# Mutating a minibinder against a LysR-type HTH protein

The target is an HTH lysR-type domain-containing protein from Eubacteriales.

Target sequence, possibly a single domain: MTIQQIQYFLMAAEKMSFTETAKVMYVSQPAVSRQISLLEEEIGLELFRRNKSTLQLTGAGERLVAFFSKTFQEYREIRNELKTDAHKLSGVVTLGSTAVG

Starting binder: DLDNYKVDSFRKERGSSATSYLITISGNNIEVAGWQYEDGTWMYAIHLVNTGEDHEVESDVELSDKEVIRAVKRALQ

Modelled complex:
């Protein structure tokens, strides 16, 4: 399981289209389809249903969209906190004020 | 005219929901993904890497490797 596979999955869930996902991610549609299929194989569950007129999430797909979206949001929050803490030691975090801690 | 195309390499990878093909024919790099819709029909998306062209082939049955190669050769014409 790779971060790239998860990113393709989340974009595909947002666009509900592998073609539009490929356009946004600057890759081919076969590349998106391959990465989604490999992710599904590793998890052991299908995440999408492929209908001719539309792409749909499965129940597992819906659960994992919520999980990965929240996990990436939490990662970004932690990373920002860590960057703020690193600036405390430099005295540059806030010009005109002293970093806390 | 299809007989003039030489398959330089053929790699196939089955996933749970799609089969991927990486093919080189007469110096052309081609990416293919094949999958089955819920209604049982098959779709093959063909991407010609060298030109950026996209082609689609729909079939009532899963294509054999020979049939995939033939579809790619037709797309190269």
């Amino acid at each position: 399981m790779t971060i790239q596979q998860i990113q393709y999955f989340l974009m595909a869930a947002e666009k509900m289209s592998f073609t539009e996902t490929a356009k946004v991610m600057y890759v081919s549609q076969p590349a998106v389809s391959r990465q989604i299929s490999l992710l599904e194989e590793e998890i052991g569950l299908e995440l999408f249903r492929r209908n001719k007129s539309t792409l749909q999430l499965t129940g597992a797909g819906e659960r994992l969209v919520a999980f990965f979206s929240k996990t990436f949001q939490e990662y970004r929050e932690i990373r920002n906190e860590l960057k703020t803490d690193a600036h405390k030691l430099s005295g540059v975090v806030t010009l005109g004020s002293t970093a806390v801690g | 005219d299809l007989d003039n195309y030489k398959v330089d390499s053929f790699r196939k990878e089955r996933g749970s929901s799609a089969t991927s093909y990486l093919i080189t024919i007469s110096g052309n790099n081609i990416e293919v993904a094949g999958w089955q819709y819920e209604d049982g029909t098959w779709m093959y998306a063909i991407h010609l890497v060298n030109t950026g062209e996209d082609h689609e082939v729909e079939s009532d049955v899963e294509l054999s490797d020979k049939e995939v190669i033939r579809a790619v050769k037709r797309a190269l014409q």

All structures and outcomes here are computed predictions, not experimental measurements.

## Round 1: A18G

The binder's loop mutation A18G ranks far below the starting design, our initial reference. A18 hydrogen-bonds through its backbone to the target's helical S37, whereas the glycine variant cannot be docked reliably. Glycine has the backbone groups for that bond, so its extra flexibility may be what unsettles the loop.

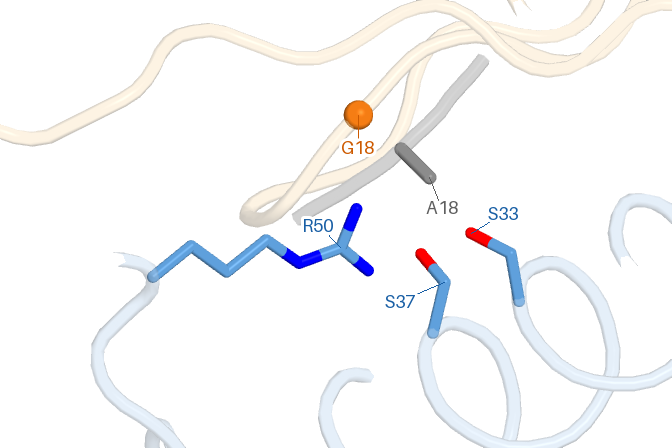
A18G near target S33, S37 and R50, with the old side chain in gray, the new in orange and the target's residues in blue. Only one of the repeated predictions is pictured each time, with dashes for its possible hydrogen bonds; a bond that most other predictions lack is treated as absent in the text.

## Round 2: S16F

With S16F, in the same loop, the modelled interface improves. Serine hydrogen-bonds to the backbone of target S37 and E41 and rests against E41. Phenylalanine gives up those side-chain bonds but keeps the backbone bond to S37, and it spreads across E40, E41, G44, L45 and E46. The ring probably gains by covering this nonpolar surface, which includes the glutamates' carbon stems. S16F enters the reference.

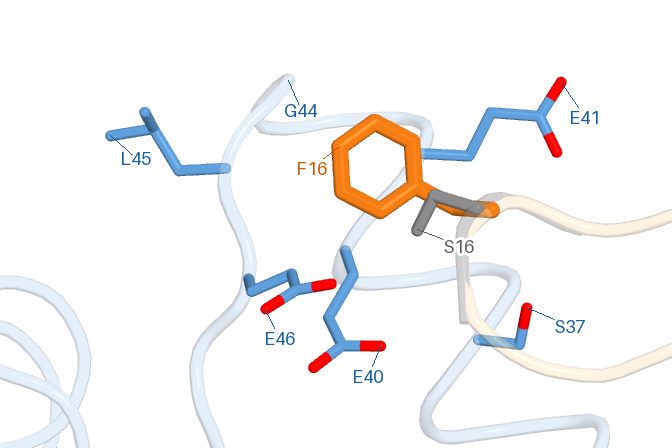
S16F beside target S37, E40, E41, G44, L45 and E46.

## Round 3: E13P and V32P

Introducing E13P in strand 1 and V32P in strand 3 makes the design rank much lower. In the reference, E13 forms a salt bridge with target R34, and V32 only grazes P30. The variant has no dependable bound structure. Proline lacks the amide hydrogen used in strand pairing, so damage to the binder's sheet is as plausible as loss of the salt bridge.

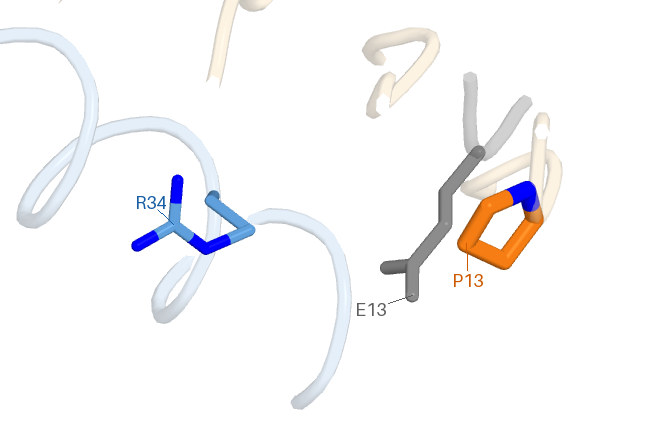
E13P with target R34.

## Round 4: Y37F

Y37F, in strand 3, leaves the ranking essentially unchanged. Both rings lie against target R50, N51 and K52, suggesting that the tyrosine hydroxyl contributes little. Binder S17 picks up a hydrogen bond to target S37 with no evident benefit, and the reference keeps Y37.

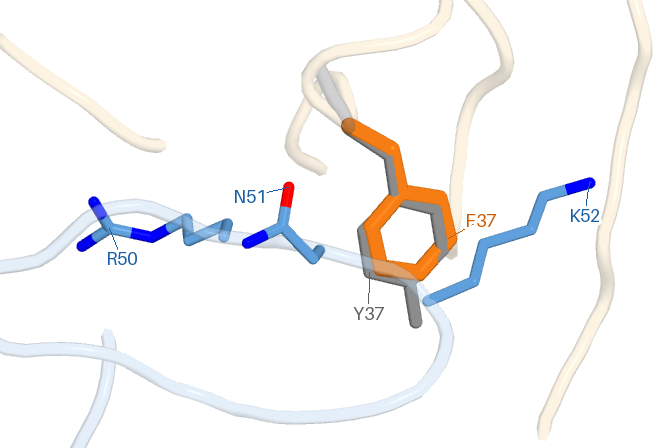
Y37F against target R50, N51 and K52.

## Round 5: A18L, Y37L and D39N

Together, A18L, Y37L and D39N are predicted to bind far worse. No trustworthy pose emerges to show the new contacts. Leucine may crowd the loop where A18 bonds to target S37, Y37L removes the ring lying on R50 through K52, and D39N removes the charge that pairs with K52. Any of these could be responsible.

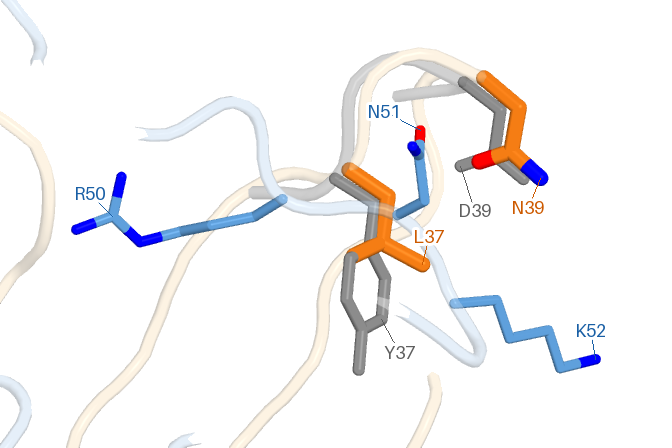
Y37L and D39N near target R50, N51 and K52.

## Round 6: A45F and E58Y

The pair A45F and E58Y ranks higher. On strand 4, alanine hardly reaches target Q29 and P30, while phenylalanine sits against both. On strand 5, E58 loses its salt bridge to target K52, and the tyrosine finds no lasting contact. Binder E38 also ends up near the like-charged target E46.

The new ring at 45 is the likelier source of the gain, although neither mutation is tested alone. Both are carried forward.

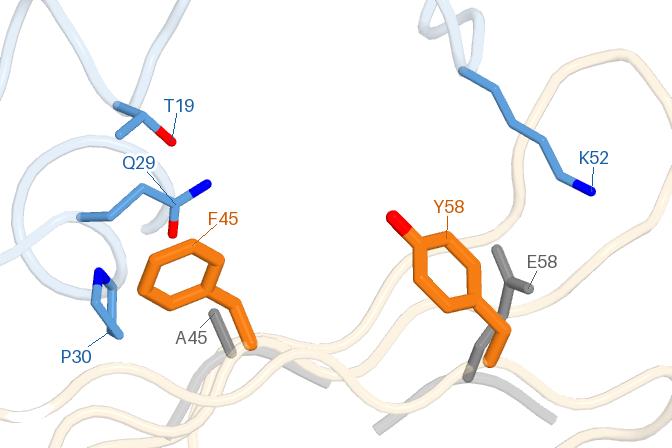
A45F and E58Y with target T19, Q29, P30 and K52.

## Round 7: F16Q

The modelled interface deteriorates with F16Q. Glutamine still touches target E40 and E41, and it adds a backbone-to-backbone hydrogen bond with S37, but it loses G44, L45 and E46. The extra bond apparently cannot replace the surface that the ring covers, so F16 stays.

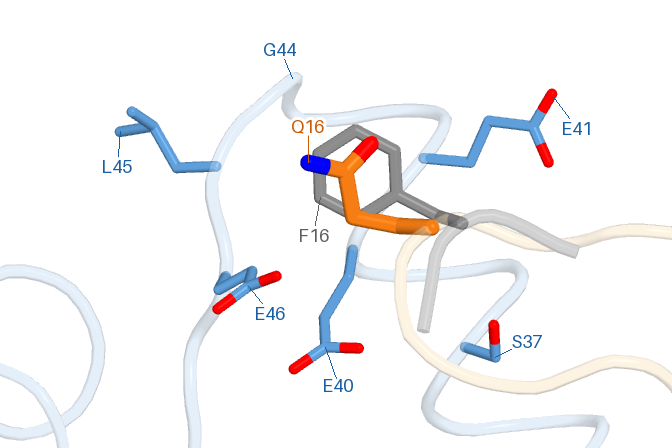
F16Q beside target S37, E40, E41, G44, L45 and E46.

## Round 8: F16S and S17T

Combining F16S with S17T gives a much lower ranking. Serine at 16 only brushes target S37, E40 and E41. T17 keeps the hydrogen bonds that S17 makes to S37, E40 and R50, adds another to S37, and presses on E40 and E46. Binder E38 also trades its proximity to E46 for a salt bridge with target R49.

These additions do not rescue the design. Losing the ring probably costs it, though the branched threonine may also disturb the loop.

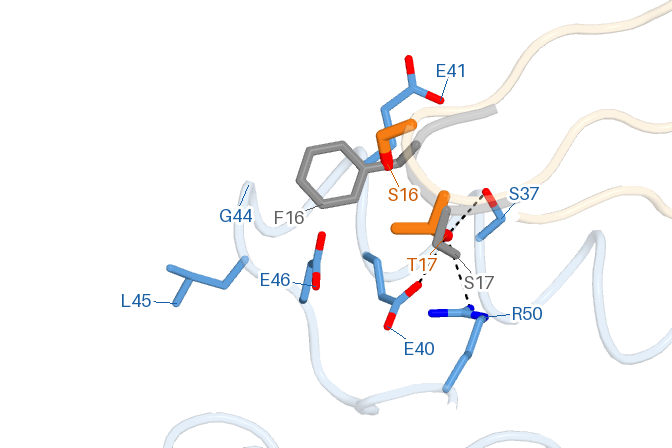
F16S and S17T with target S37, E40, E41, G44, L45, E46 and R50.

## Round 9: E13R, Y37R and E38V

Predicted binding is far worse with E13R, Y37R and E38V, and the model cannot settle on a complex. E13R puts a positive charge where glutamate pairs with target R34, and Y37R puts another beside R50 and K52. E38V alters a loop residue that touches R49 and N51 and bonds backbone to backbone with R50. Repulsion is a reasonable guess, but the three effects cannot be separated.

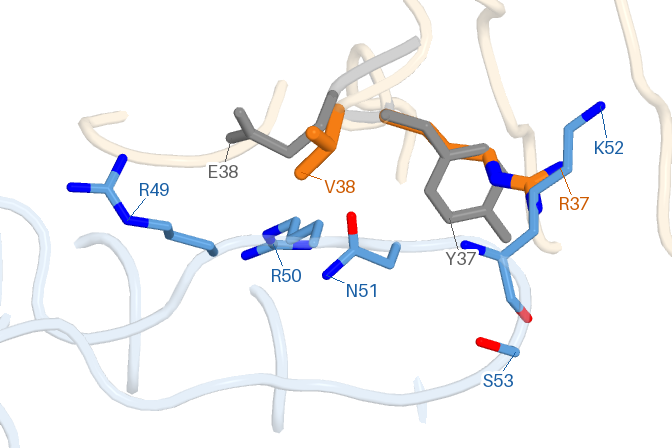
E38V and Y37R, laid onto the reference pose, near target R49, R50, N51, K52 and S53.

## Round 10: F16V and F45W

F16V with F45W ranks well below the reference, a large drop. Valine touches only target E40 and E41, losing both the G44 to E46 patch and the backbone bond to S37. Tryptophan keeps Q29 and P30 and also reaches T19, while binder E38 is no longer close to E46. The loss at 16 fits the earlier rounds, but the bulkier ring at 45 could contribute too.

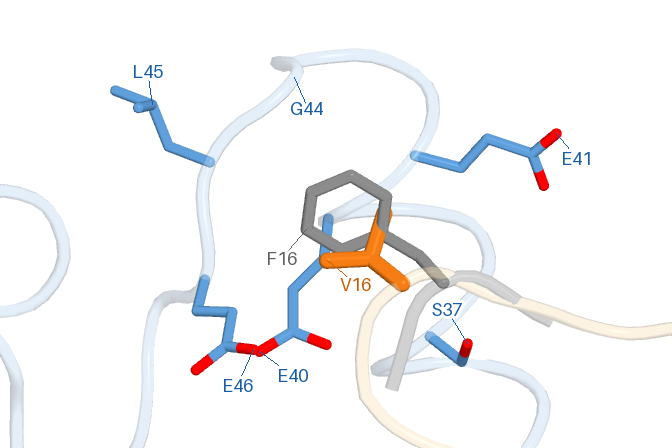
F16V beside target S37, E40, E41, G44, L45 and E46.

## Round 11: E31P

Under E31P, in strand 3, the modelled interface deteriorates sharply. Glutamate hydrogen-bonds to the target's loop residue S28 and lies against P30, whereas proline retains only the P30 contact. A new salt bridge between binder E38 and target R49 does not compensate. Both the missing hydrogen bond and a distorted strand are plausible causes.

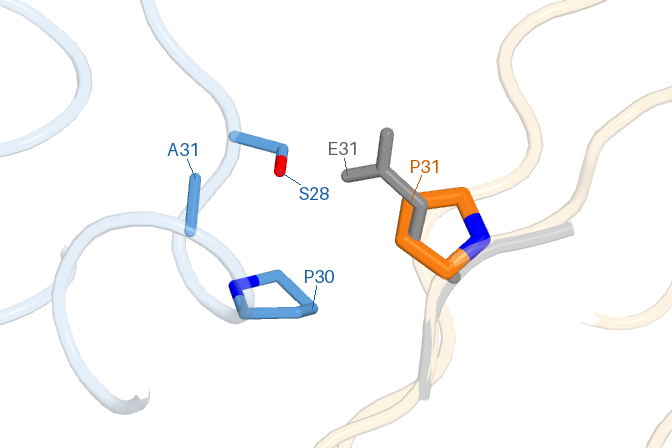
E31P near target S28, P30 and A31.

## Round 12: E31K, E38D and Y58H

The combination of E31K, E38D and Y58H ranks far lower. K31 stays on target P30 but loses the bond to S28. The shorter D38 keeps R49 and the backbone bond with R50, but no longer touches N51 or approaches E46. H58, like the tyrosine, makes no persistent contact, and binder T41 comes off target K52.

The lost S28 bond is shared with round 11, which hints at its importance without isolating it.

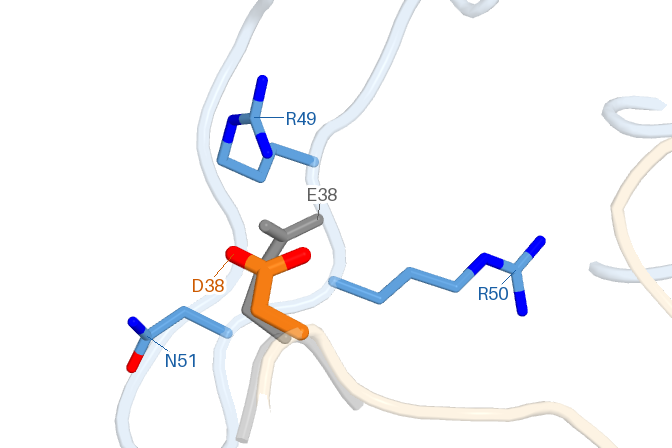
E38D with target R49, R50 and N51.

## Round 13: E38I

E38I is predicted to bind worse. Isoleucine removes the like-charge pairing with target E46, preserves the backbone bond with R50 and rests on R49 and R50, but it loses N51. Glutamate may suit these mostly positive, polar surroundings better despite its one acidic neighbour. Removing an apparent repulsion does not guarantee a gain.

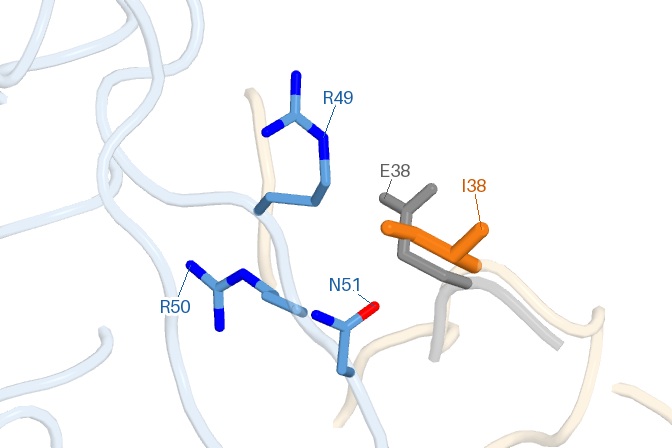
E38I with target R49, R50 and N51.

## Round 14: D39E

D39E sends the design far down the ranking. The loop aspartate forms a salt bridge with target K52, yet the glutamate variant yields no reliable pose despite having the same charge. Asparagine, tried in round 5, keeps the length but not the charge. The position may need both, perhaps because aspartate also shapes the binder's turn.

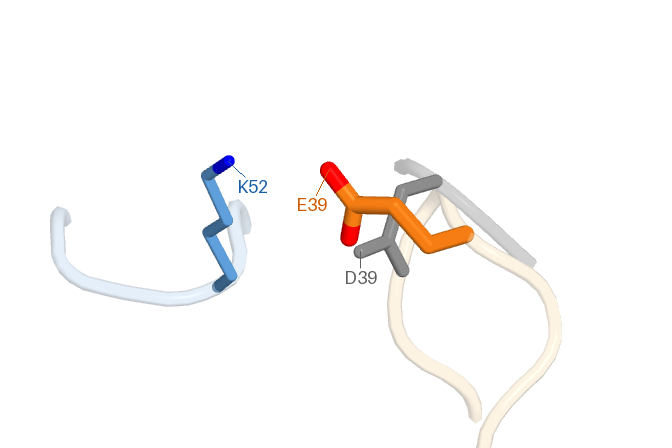
D39E near target K52.

## Round 15: S17D

With S17D, predicted binding becomes much worse. Serine hydrogen-bonds to target E40 and R50 while its backbone holds S37, and the aspartate variant has no convincing placement. Aspartate could attract R50, but it cannot normally donate a hydrogen bond to E40 and would probably be repelled by it.

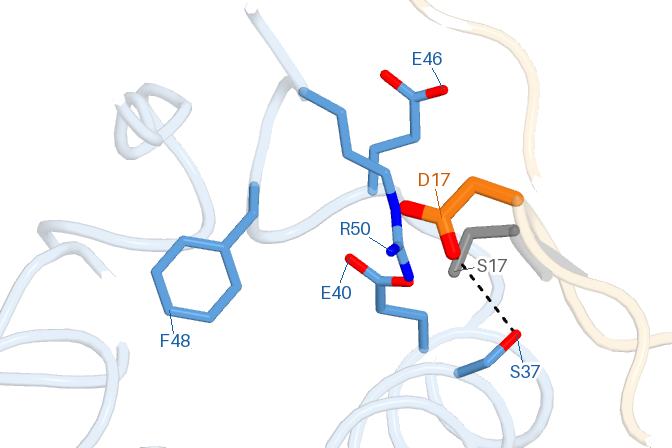
S17D near target S37, E40, E46, F48 and R50.

## Round 16: F16S, S17T and F45A

Making F16S, S17T and F45A together produces a far lower rank. S16 only skims target S37 and E41, while T17 bonds to S37, E40 and R50 and touches E46. A45 still meets Q29 and P30. Binder W35 shifts from Q29 toward target F18 and S33, and binder E38 is no longer near E46.

The two loop mutations already fare very poorly in round 8, so this result says little about position 45.

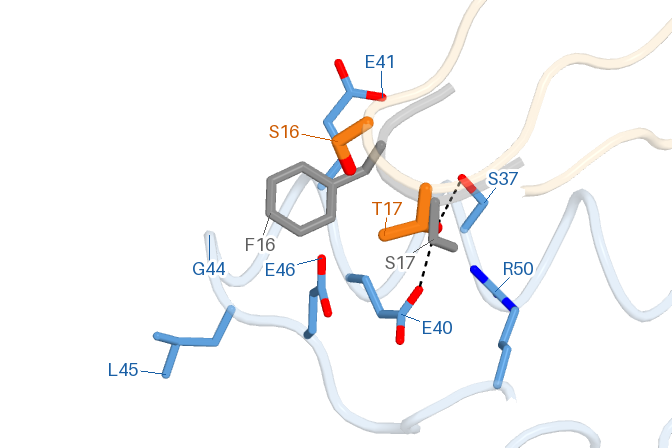
S17T and F16S with target S37, E40, E41, G44, L45, E46 and R50.

## Round 17: W35L, W42Y and Y58E

The modelled interface improves with W35L, W42Y and Y58E. On strand 3, tryptophan lies on target Q29 and R50, whereas leucine meets the helical F18, a natural hydrophobic partner. Neither residue at 42, on strand 4, holds a steady target contact. E58 restores the original salt bridge to target K52 and also rests against it. Elsewhere, binder A18 gains contact with target S33, and binder F45 leaves P30.

The leucine contact and the recovered salt bridge could each help, and neither is isolated. All three mutations enter the reference.

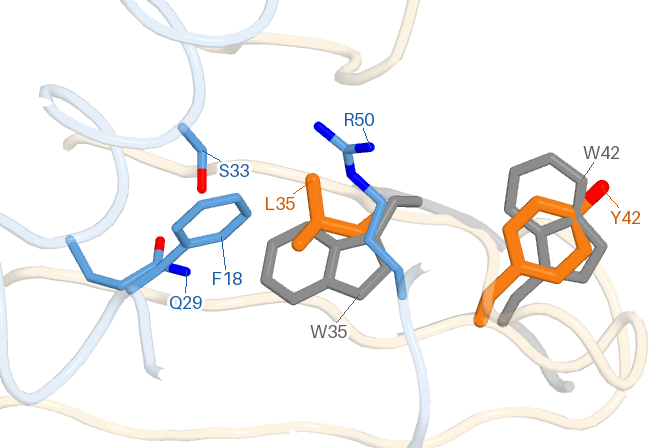
W35L and W42Y with target F18, Q29, S33 and R50.

## The resulting design

The round 17 design is the best overall. It ranks far above the start and has a confidently predicted interface. It carries S16F, W35L, W42Y and A45F, with position 58 back at glutamate.

Final binder: DLDNYKVDSFRKERGFSATSYLITISGNNIEVAGLQYEDGTYMYFIHLVNTGEDHEVESDVELSDKEVIRAVKRALQ

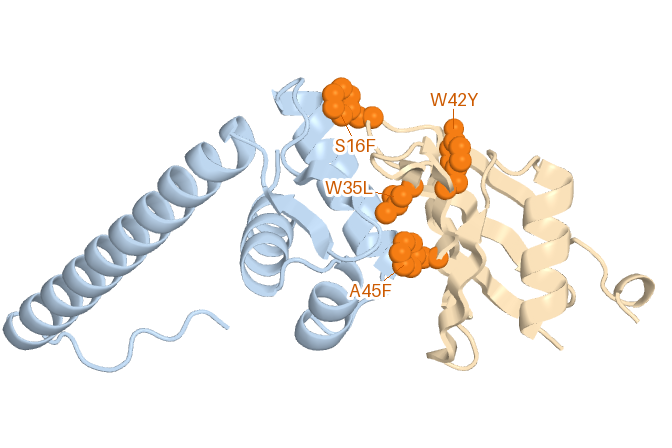
The final complex, with the target in pale blue, the binder in pale orange and side chains that differ from the start as orange spheres.

## What this target wants from a binder

The predictions favor a loop at binder positions 16 to 18 that holds target S37 through its backbone. The clearest preference is phenylalanine at 16, covering the target from E40 and E41 to E46. Beside it, they favor serine at 17 to bond with E40 and R50, and alanine at 18.

At the target's basic residues, the best model uses acidic partners: E13 for R34, and D39 and E58 for K52, although E58 can be spared. Along target R49 to K52, glutamate is preferred at binder position 38, and tyrosine or phenylalanine serves at 37. Binder E31 bonds to target S28, with A33 and H47 resting on P30. L35 against target F18 and F45 against Q29 belong to the best design, but are supported only in combination with other mutations.

The predictions argue against smaller or polar residues at 16, aspartate at 17, glycine at 18, isoleucine at 38 and even the conservative D39E. Designs with prolines in the strands, or with arginines facing the target's positive charges, also rank much lower.